Student: The target is the phosphohistidine phosphatase SixA from Pseudomonas.

Target sequence: MRLWLLRHGQAGPYVHTGDHLRELTERGRQEALHAAGHLLGEELDAILVSPYVRAQQTADLVHGALGRAAALITLDGITPDDDPREALRVLAERRERNLLVVSHQPLLGALAGLLVHGHLQQPVVFNTATLALLEGEMPLAGLMDLRALHHPPSH

Starting nanobody sequence: EVQLVESGGGLVQPGGSLTLSCAASGFTFSLHIMAWYRQAPGKKRELVAGIDEDGVIGYMDSVKGRFTISRDNAKNSVYLQMNSLRAEDTAVYYCATVLFIGGIKEYVWGQGTLVTVSS

Backbone model:
Amino acid sequence: MRLWLLRHGQAGPYVHTGDHLRELTERGRQEALHAAGHLLGEELDAILVSPYVRAQQTADLVHGALGRAAALITLDGITPDDDPREALRVLAERRERNLLVVSHQPLLGALAGLLVHGHLQQPVVFNTATLALLEGEMPLAGLMDLRALHHPPSH
Amino acid sequence: EVQLVESGGGLVQPGGSLTLSCAASGFTFSLHIMAWYRQAPGKKRELVAGIDEDGVIGYMDSVKGRFTISRDNAKNSVYLQMNSLRAEDTAVYYCATVLFIGGIKEYVWGQGTLVTVSS
């Protein structure tokens, strides 16, 4: 199994209407498209994405850049404050062999750390639009290996 | 010393059933993932099923619906119930866990138990 984890691109400032409605900046859009470059040639079976606008926008850009072949699925349990152990439980039920998850910190770092290390004490660092590749036979705690970690360019 | 000891292997006919057991010692069993792997003649060792400390379970597609993994933390034991056995299930079955020793991920294996499915 190949499991790709992508943090959404840079988003605009906090607004009173709700954090879930913050949108990508122009830099955030460029970051998302840069991350999609690492996915060219991948045959993704599905893209699971948080309902938050910035994650949806990131996933739409990546989906479009890859030719829209993969299923694009909104998943409620991968928002910033959701439990990484419950997110793992949902992923363990999936059958896709090549899967992209578009989500947020602190969830993604905790989830990646849980899959690689088997515990929550060593989260992986995700900057906006950081793309990680995990590989293993099944997405269970401690049974995956971190194969790649692609940070966006700083300049 | 970390030890994993498998038992319950044997010869069984196609369509038959077998229960494998693994007794664990030398680590905090309840805090670690337990898994069953198998190695058929001439093939690489492959994951069959896993159960983590929170009871999250995964199965390889070829065994799903036929095999059931379970754990008993009071007995420091993990089990594999194998039903509807087929010739392709013939393998040495290994109990395994993952430990972090000095920050390094290490797989710990038992000695294995042979399962033969034959007429």

Tutor: All the structures and binding effects here are computed predictions, which only experiments could confirm.

Student: The first round makes F100W+Y107K in the binder's CDR3. What do the old residues touch, and what happens?

Tutor: F100 rests against target H117, while Y107 only grazes target G142 and L143. Predicted affinity is higher, so this becomes the template, the design that further changes build on. W100 keeps the H117 contact and adds a hydrogen bond to its backbone, and K107 forms a salt bridge with target E137. Binder L47 loses its backbone hydrogen bond to E137, and binder K64 its packing against target R95. The new polar contacts probably outweigh those losses, though neither change can be credited alone.

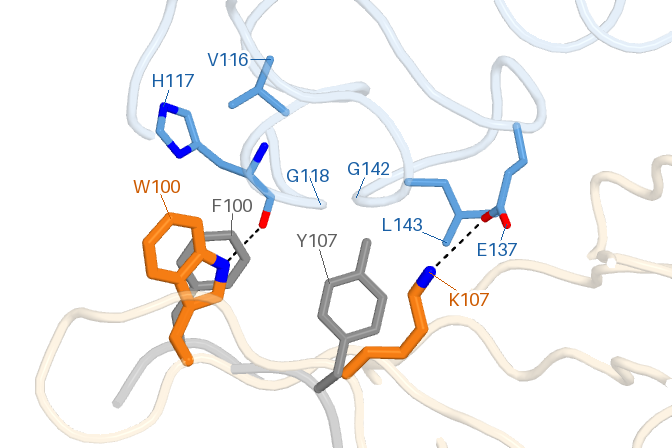
F100W+Y107K near target H117, E137, G142 and L143, with old side chains gray, new ones orange and target residues blue. The close-ups each come from a single predicted structure, whose polar contacts are dashed; some don't hold up in repeat predictions, and the text doesn't count them.

Student: What about G55F, in CDR2?

Tutor: G55 makes only marginal contact with target R89. The predicted effect is positive, and G55F joins the template. F55 hardly touches R89 either, but neighboring binder D54 switches its salt bridge from target R85 to R89. Direct packing doesn't explain the gain; replacing a flexible glycine may alter how the loop sits.

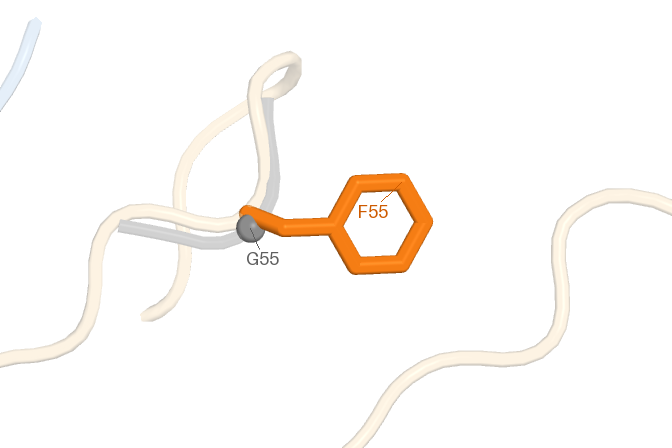
G55F, with no target residue near enough to be drawn.

Student: How does I33F+W100H fare?

Tutor: I33, in CDR1, lies against target L140 and L143, and W100 against target H117. Predicted affinity is far lower, so the template stands. The variant has no reliable modelled placement from which to read contacts. A rigid phenyl ring might crowd the leucines, or the smaller histidine might cover H117 poorly, but this round cannot separate the two.

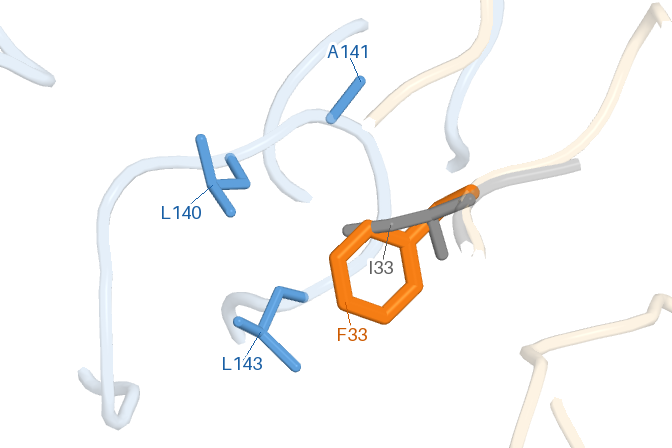
I33F beside target L140, A141 and L143.

Student: And E53W, back in CDR2?

Tutor: E53 forms a salt bridge with target R85. The change is predicted to be tolerated, with no clear gain, and is not kept. W53 spreads over target R85, L114, G118 and A141. Binder D54 regains its bridge to R85, and binder L47 recovers its hydrogen bond to target E137 and meets target L143, while binder D52 loses its packing on A141. These gains and losses seem to cancel.

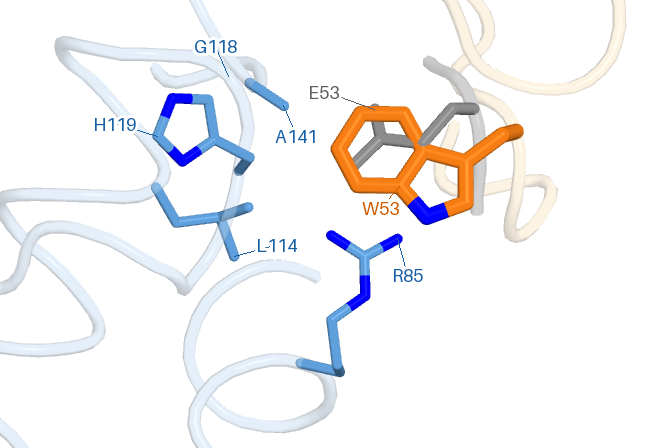
E53W among target R85, L114, G118, H119 and A141.

Student: What does G58T do?

Tutor: G58, in CDR2, just brushes target M138 and L140. Predicted affinity decreases sharply, and the template keeps glycine. No trustworthy pose emerges. Glycine may let this stretch of the binder approach the target closely, in which case even threonine's small branched side chain could be an obstacle.

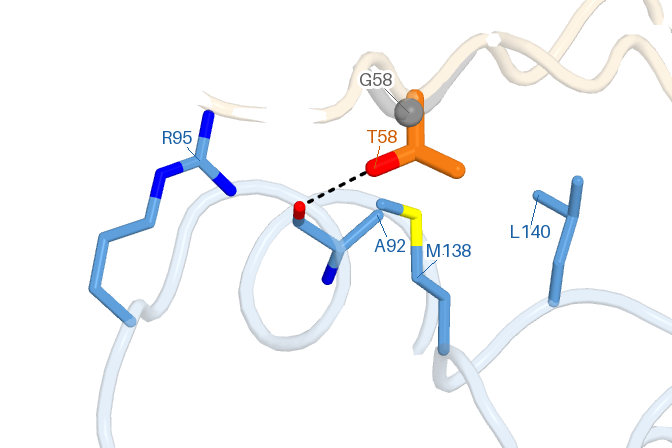
G58T with target A92, R95, M138 and L140.

Student: Suppose the change is I57L+G58M?

Tutor: In CDR2, I57 lightly touches target A92 and L140, as G58 does target M138 and L140. The pair is predicted to be severely damaging and is dropped. The modelled complex is too uncertain to supply contacts. Given G58T, I suspect the methionine, although a contribution from I57L cannot be excluded.

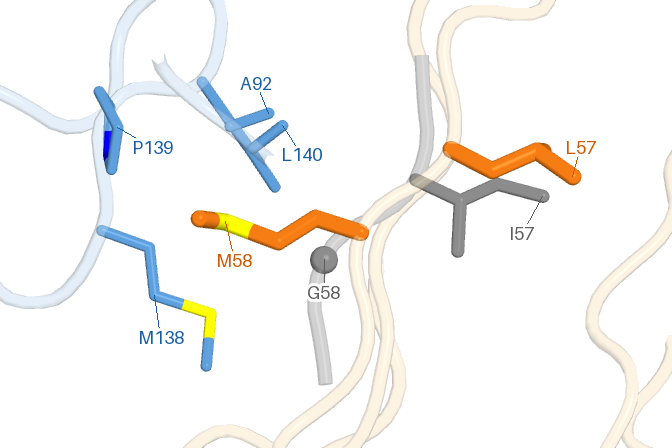
I57L+G58M near target A92, M138, P139 and L140.

Student: What comes of D52F+G58Y?

Tutor: D52, also in CDR2, sits against target A141, and G58 skims target M138 and L140. The predicted effect is strongly negative, leaving the template as it is. Again there is no dependable pose. Two aromatic rings may need more room than this surface offers, but their separate costs are unknown.

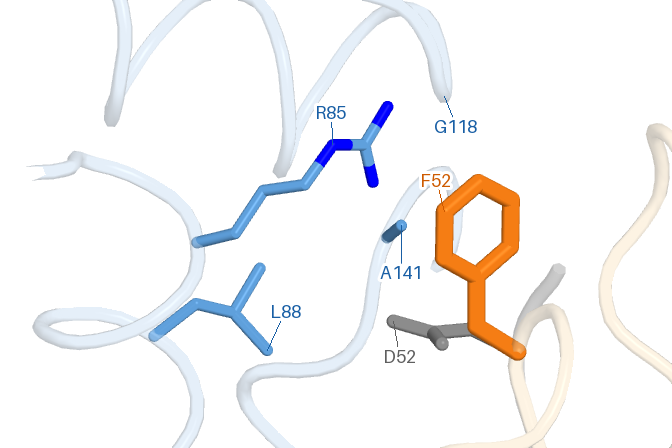
D52F laid onto the template's pose, with target R85, L88, G118 and A141.

Student: How about V56I?

Tutor: V56, in CDR2, nestles against L88 and R89 on a target helix and L140 on a target loop. Predicted affinity is about the same, so valine stays. I56 contacts target R85, L88 and R89 instead. Binder E53 loses its salt bridge to R85, and binder D54 moves its own from R89 to R85. The extra carbon apparently rearranges contacts without improving the fit.

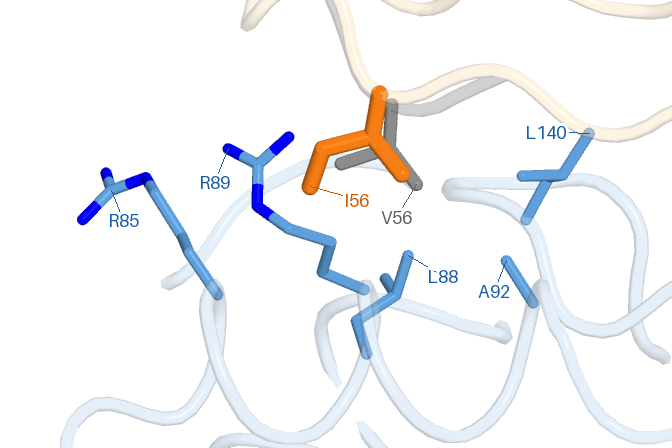
V56I alongside target R85, L88, R89, A92 and L140.

Student: What happens with D54G in the same loop?

Tutor: D54 leans on target R85, forms a salt bridge with target R89, and hydrogen-bonds to R89 through its own backbone. Predicted affinity increases, and D54G enters the template. G54 scarcely reaches either arginine, but binder D52 gains a hydrogen bond to the backbone of target A141. Glycine may allow a turn that positions D52 better. An exposed salt bridge can also be worth little, because water already solvates both charges well.

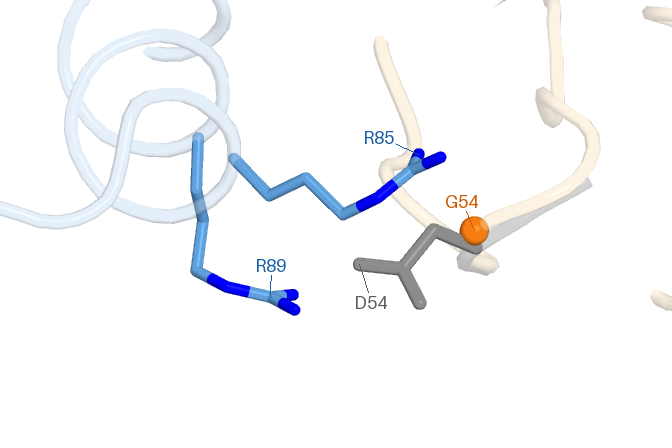
D54G next to target R85 and R89.

Student: And Y59V?

Tutor: Y59, in CDR2, has only a glancing contact with target M138. The predicted effect is neutral, and the template retains tyrosine. V59 touches M138 just as faintly, which suggests that the ring contributes little to the interface.

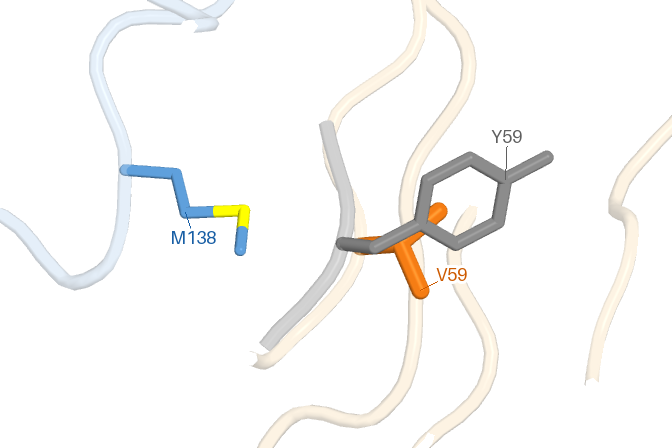
Y59V with target M138.

Student: What does I33M do in CDR1?

Tutor: I33 presses against target L140 and L143. Predicted affinity is lower, so isoleucine remains. M33 keeps the packing with L143 but loses it with L140. Compact, branched isoleucine probably fits these leucines better than a long, flexible chain. A need for that shape would also be consistent with the round containing I33F.

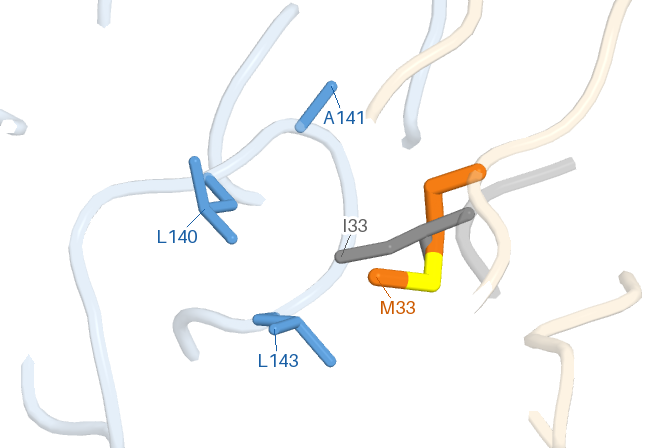
I33M beside target L140, A141 and L143.

Student: How does E53S compare with the template?

Tutor: E53 still has its salt bridge to target R85. Serine is predicted to be advantageous and is carried forward. S53 makes only faint contact with target R85 and G118, so new contacts don't account for the gain. Since tryptophan is tolerated too, the charge looks dispensable. Perhaps a small polar residue costs less to immobilize and partly remove from water than glutamate does.

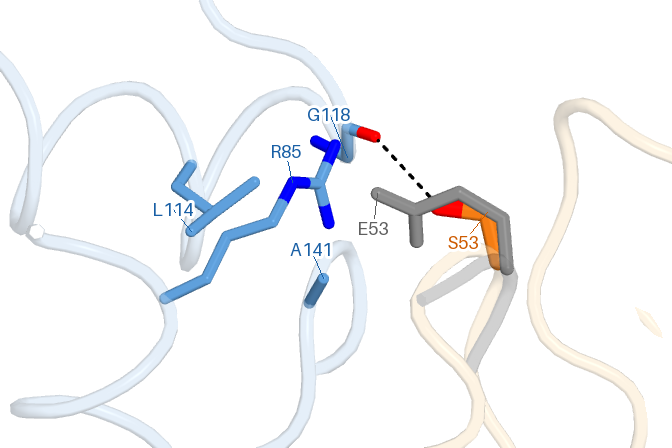
E53S among target R85, L114, G118 and A141.

Student: What about K105I, in CDR3?

Tutor: K105 hydrogen-bonds to the backbone of target V116, G142 and M144 and forms a salt bridge with target D145. Predicted affinity decreases greatly, and lysine is retained. The variant cannot be placed with confidence. Lysine's amino group suits a site lined with backbone carbonyls and a carboxylate, and isoleucine presumably leaves those groups without a partner.

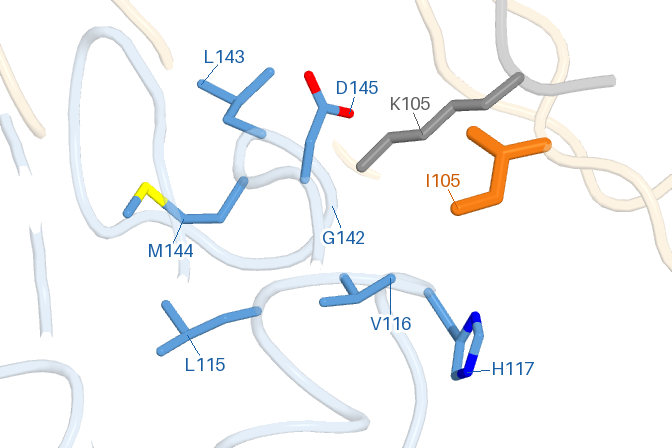
K105I with nearby target residues, including V116, G142, M144 and D145.

Student: And L31G, in CDR1?

Tutor: L31 only just reaches target G118. Predicted affinity is essentially unchanged, and the change is not adopted. G31 has the same marginal contact, so the leucine side chain probably does little at the interface.

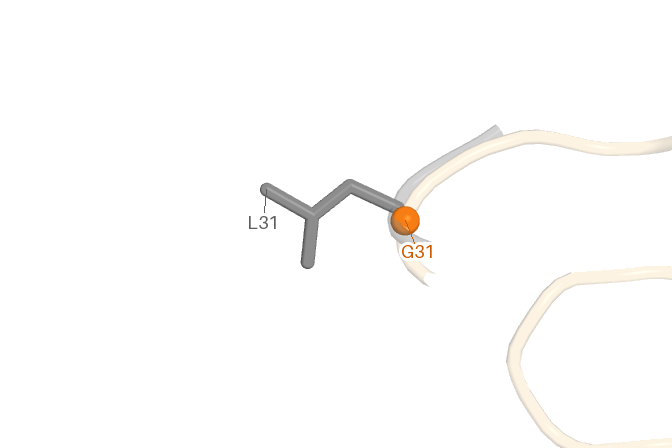
L31G, with no target residue close enough to appear.

Student: What is the result of D52I?

Tutor: D52 now both rests on target A141 and hydrogen-bonds to its backbone. The change is predicted to be highly damaging, so aspartate stays. There is no credible pose to inspect, but isoleucine's side chain cannot make that hydrogen bond, and its branching may crowd the site. Phenylalanine, tried earlier with G58Y, also lacks a polar group.

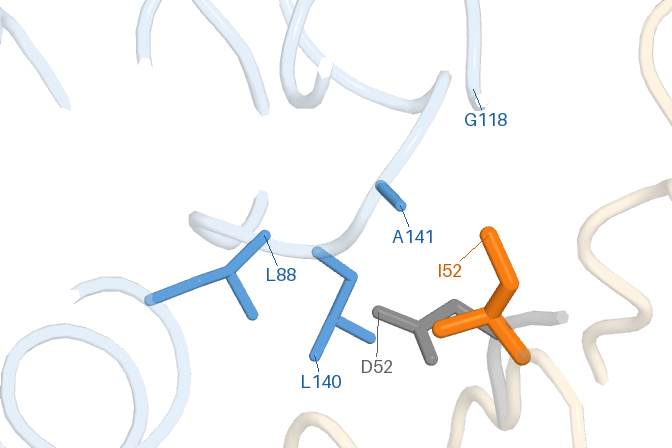
D52I laid onto the template's pose, with target L88, G118, L140 and A141.

Student: How does G58R turn out?

Tutor: G58 has its light contact with target M138 and L140. Predicted affinity is much lower, and the template is unaltered. R58 lies against target R95, M138 and L140 and hydrogen-bonds to the backbone of target A92 and R94, but it also brings its positive charge close to R95. Repulsion may contribute. Still, the variants with uncharged replacements also fare badly, so limited room or a need for glycine's backbone flexibility is the likelier shared cause.

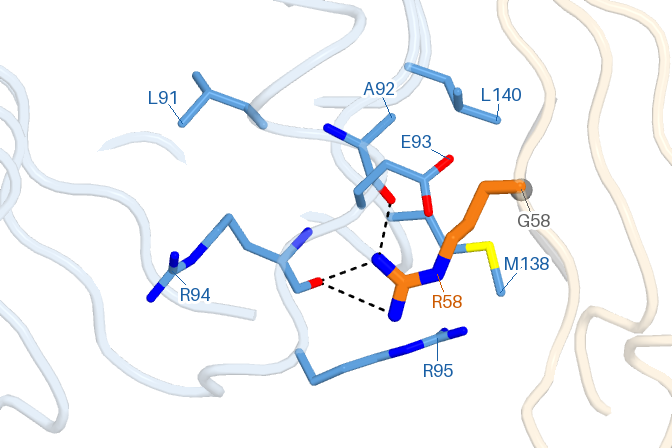
G58R with surrounding target residues, including A92, R94, R95, M138 and L140.

Student: What about I57V?

Tutor: In this template, I57 merely grazes target L140. Valine is predicted to be tolerated without benefit, so isoleucine is kept. V57 lightly touches target A92 and L140, suggesting that the trimmed carbon matters little.

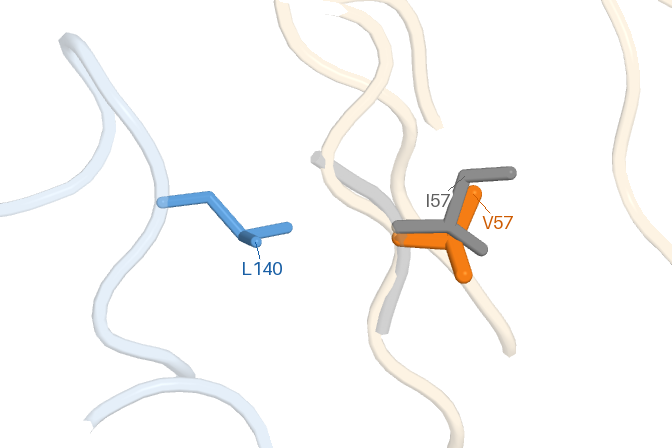
I57V near target L140.

Student: Which design ranks best overall?

Tutor: It carries E53S+D54G+G55F+W100+K107, the last two coming from F100W+Y107K. Its predicted affinity is far higher than the starting design's, and its interface is modelled with confidence.

Final sequence: EVQLVESGGGLVQPGGSLTLSCAASGFTFSLHIMAWYRQAPGKKRELVAGIDSGFVIGYMDSVKGRFTISRDNAKNSVYLQMNSLRAEDTAVYYCATVLWIGGIKEKVWGQGTLVTVSS

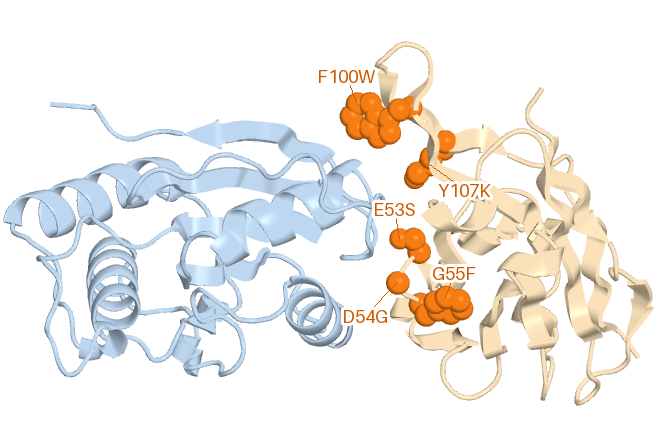
The whole final complex, with the target pale blue, the binder pale orange and side chains that differ from the start as orange spheres.

Student: So what does this target want from a binder?

Tutor: The predictions favor well-fitted hydrophobic side chains surrounded by specific polar contacts. Binder I33 covers target L140 and L143, where isoleucine does better than methionine. Binder V56 meets target L88, R89 and L140, and isoleucine serves about as well there. In the binder's framework, L47 lies against target E137 and M138, and Y37 hydrogen-bonds to E137, though neither position is varied.

For the polar contacts, the predictions favor aspartate at binder position 52, facing the backbone of target A141, and lysine at 105, reaching target D145 and the nearby backbone. Binder W100 against target H117 and binder K107 against target E137 are favored as a pair. In CDR2, serine at 53 and glycine at 54 are preferred to acids that bridge to the target's arginines, and phenylalanine at 55 to glycine. Binder positions 31, 57 and 59 tolerate the smaller residues tried.

The predictions argue most strongly against giving binder position 58 a side chain, or trading the polar groups of binder D52 and K105 for hydrophobic ones.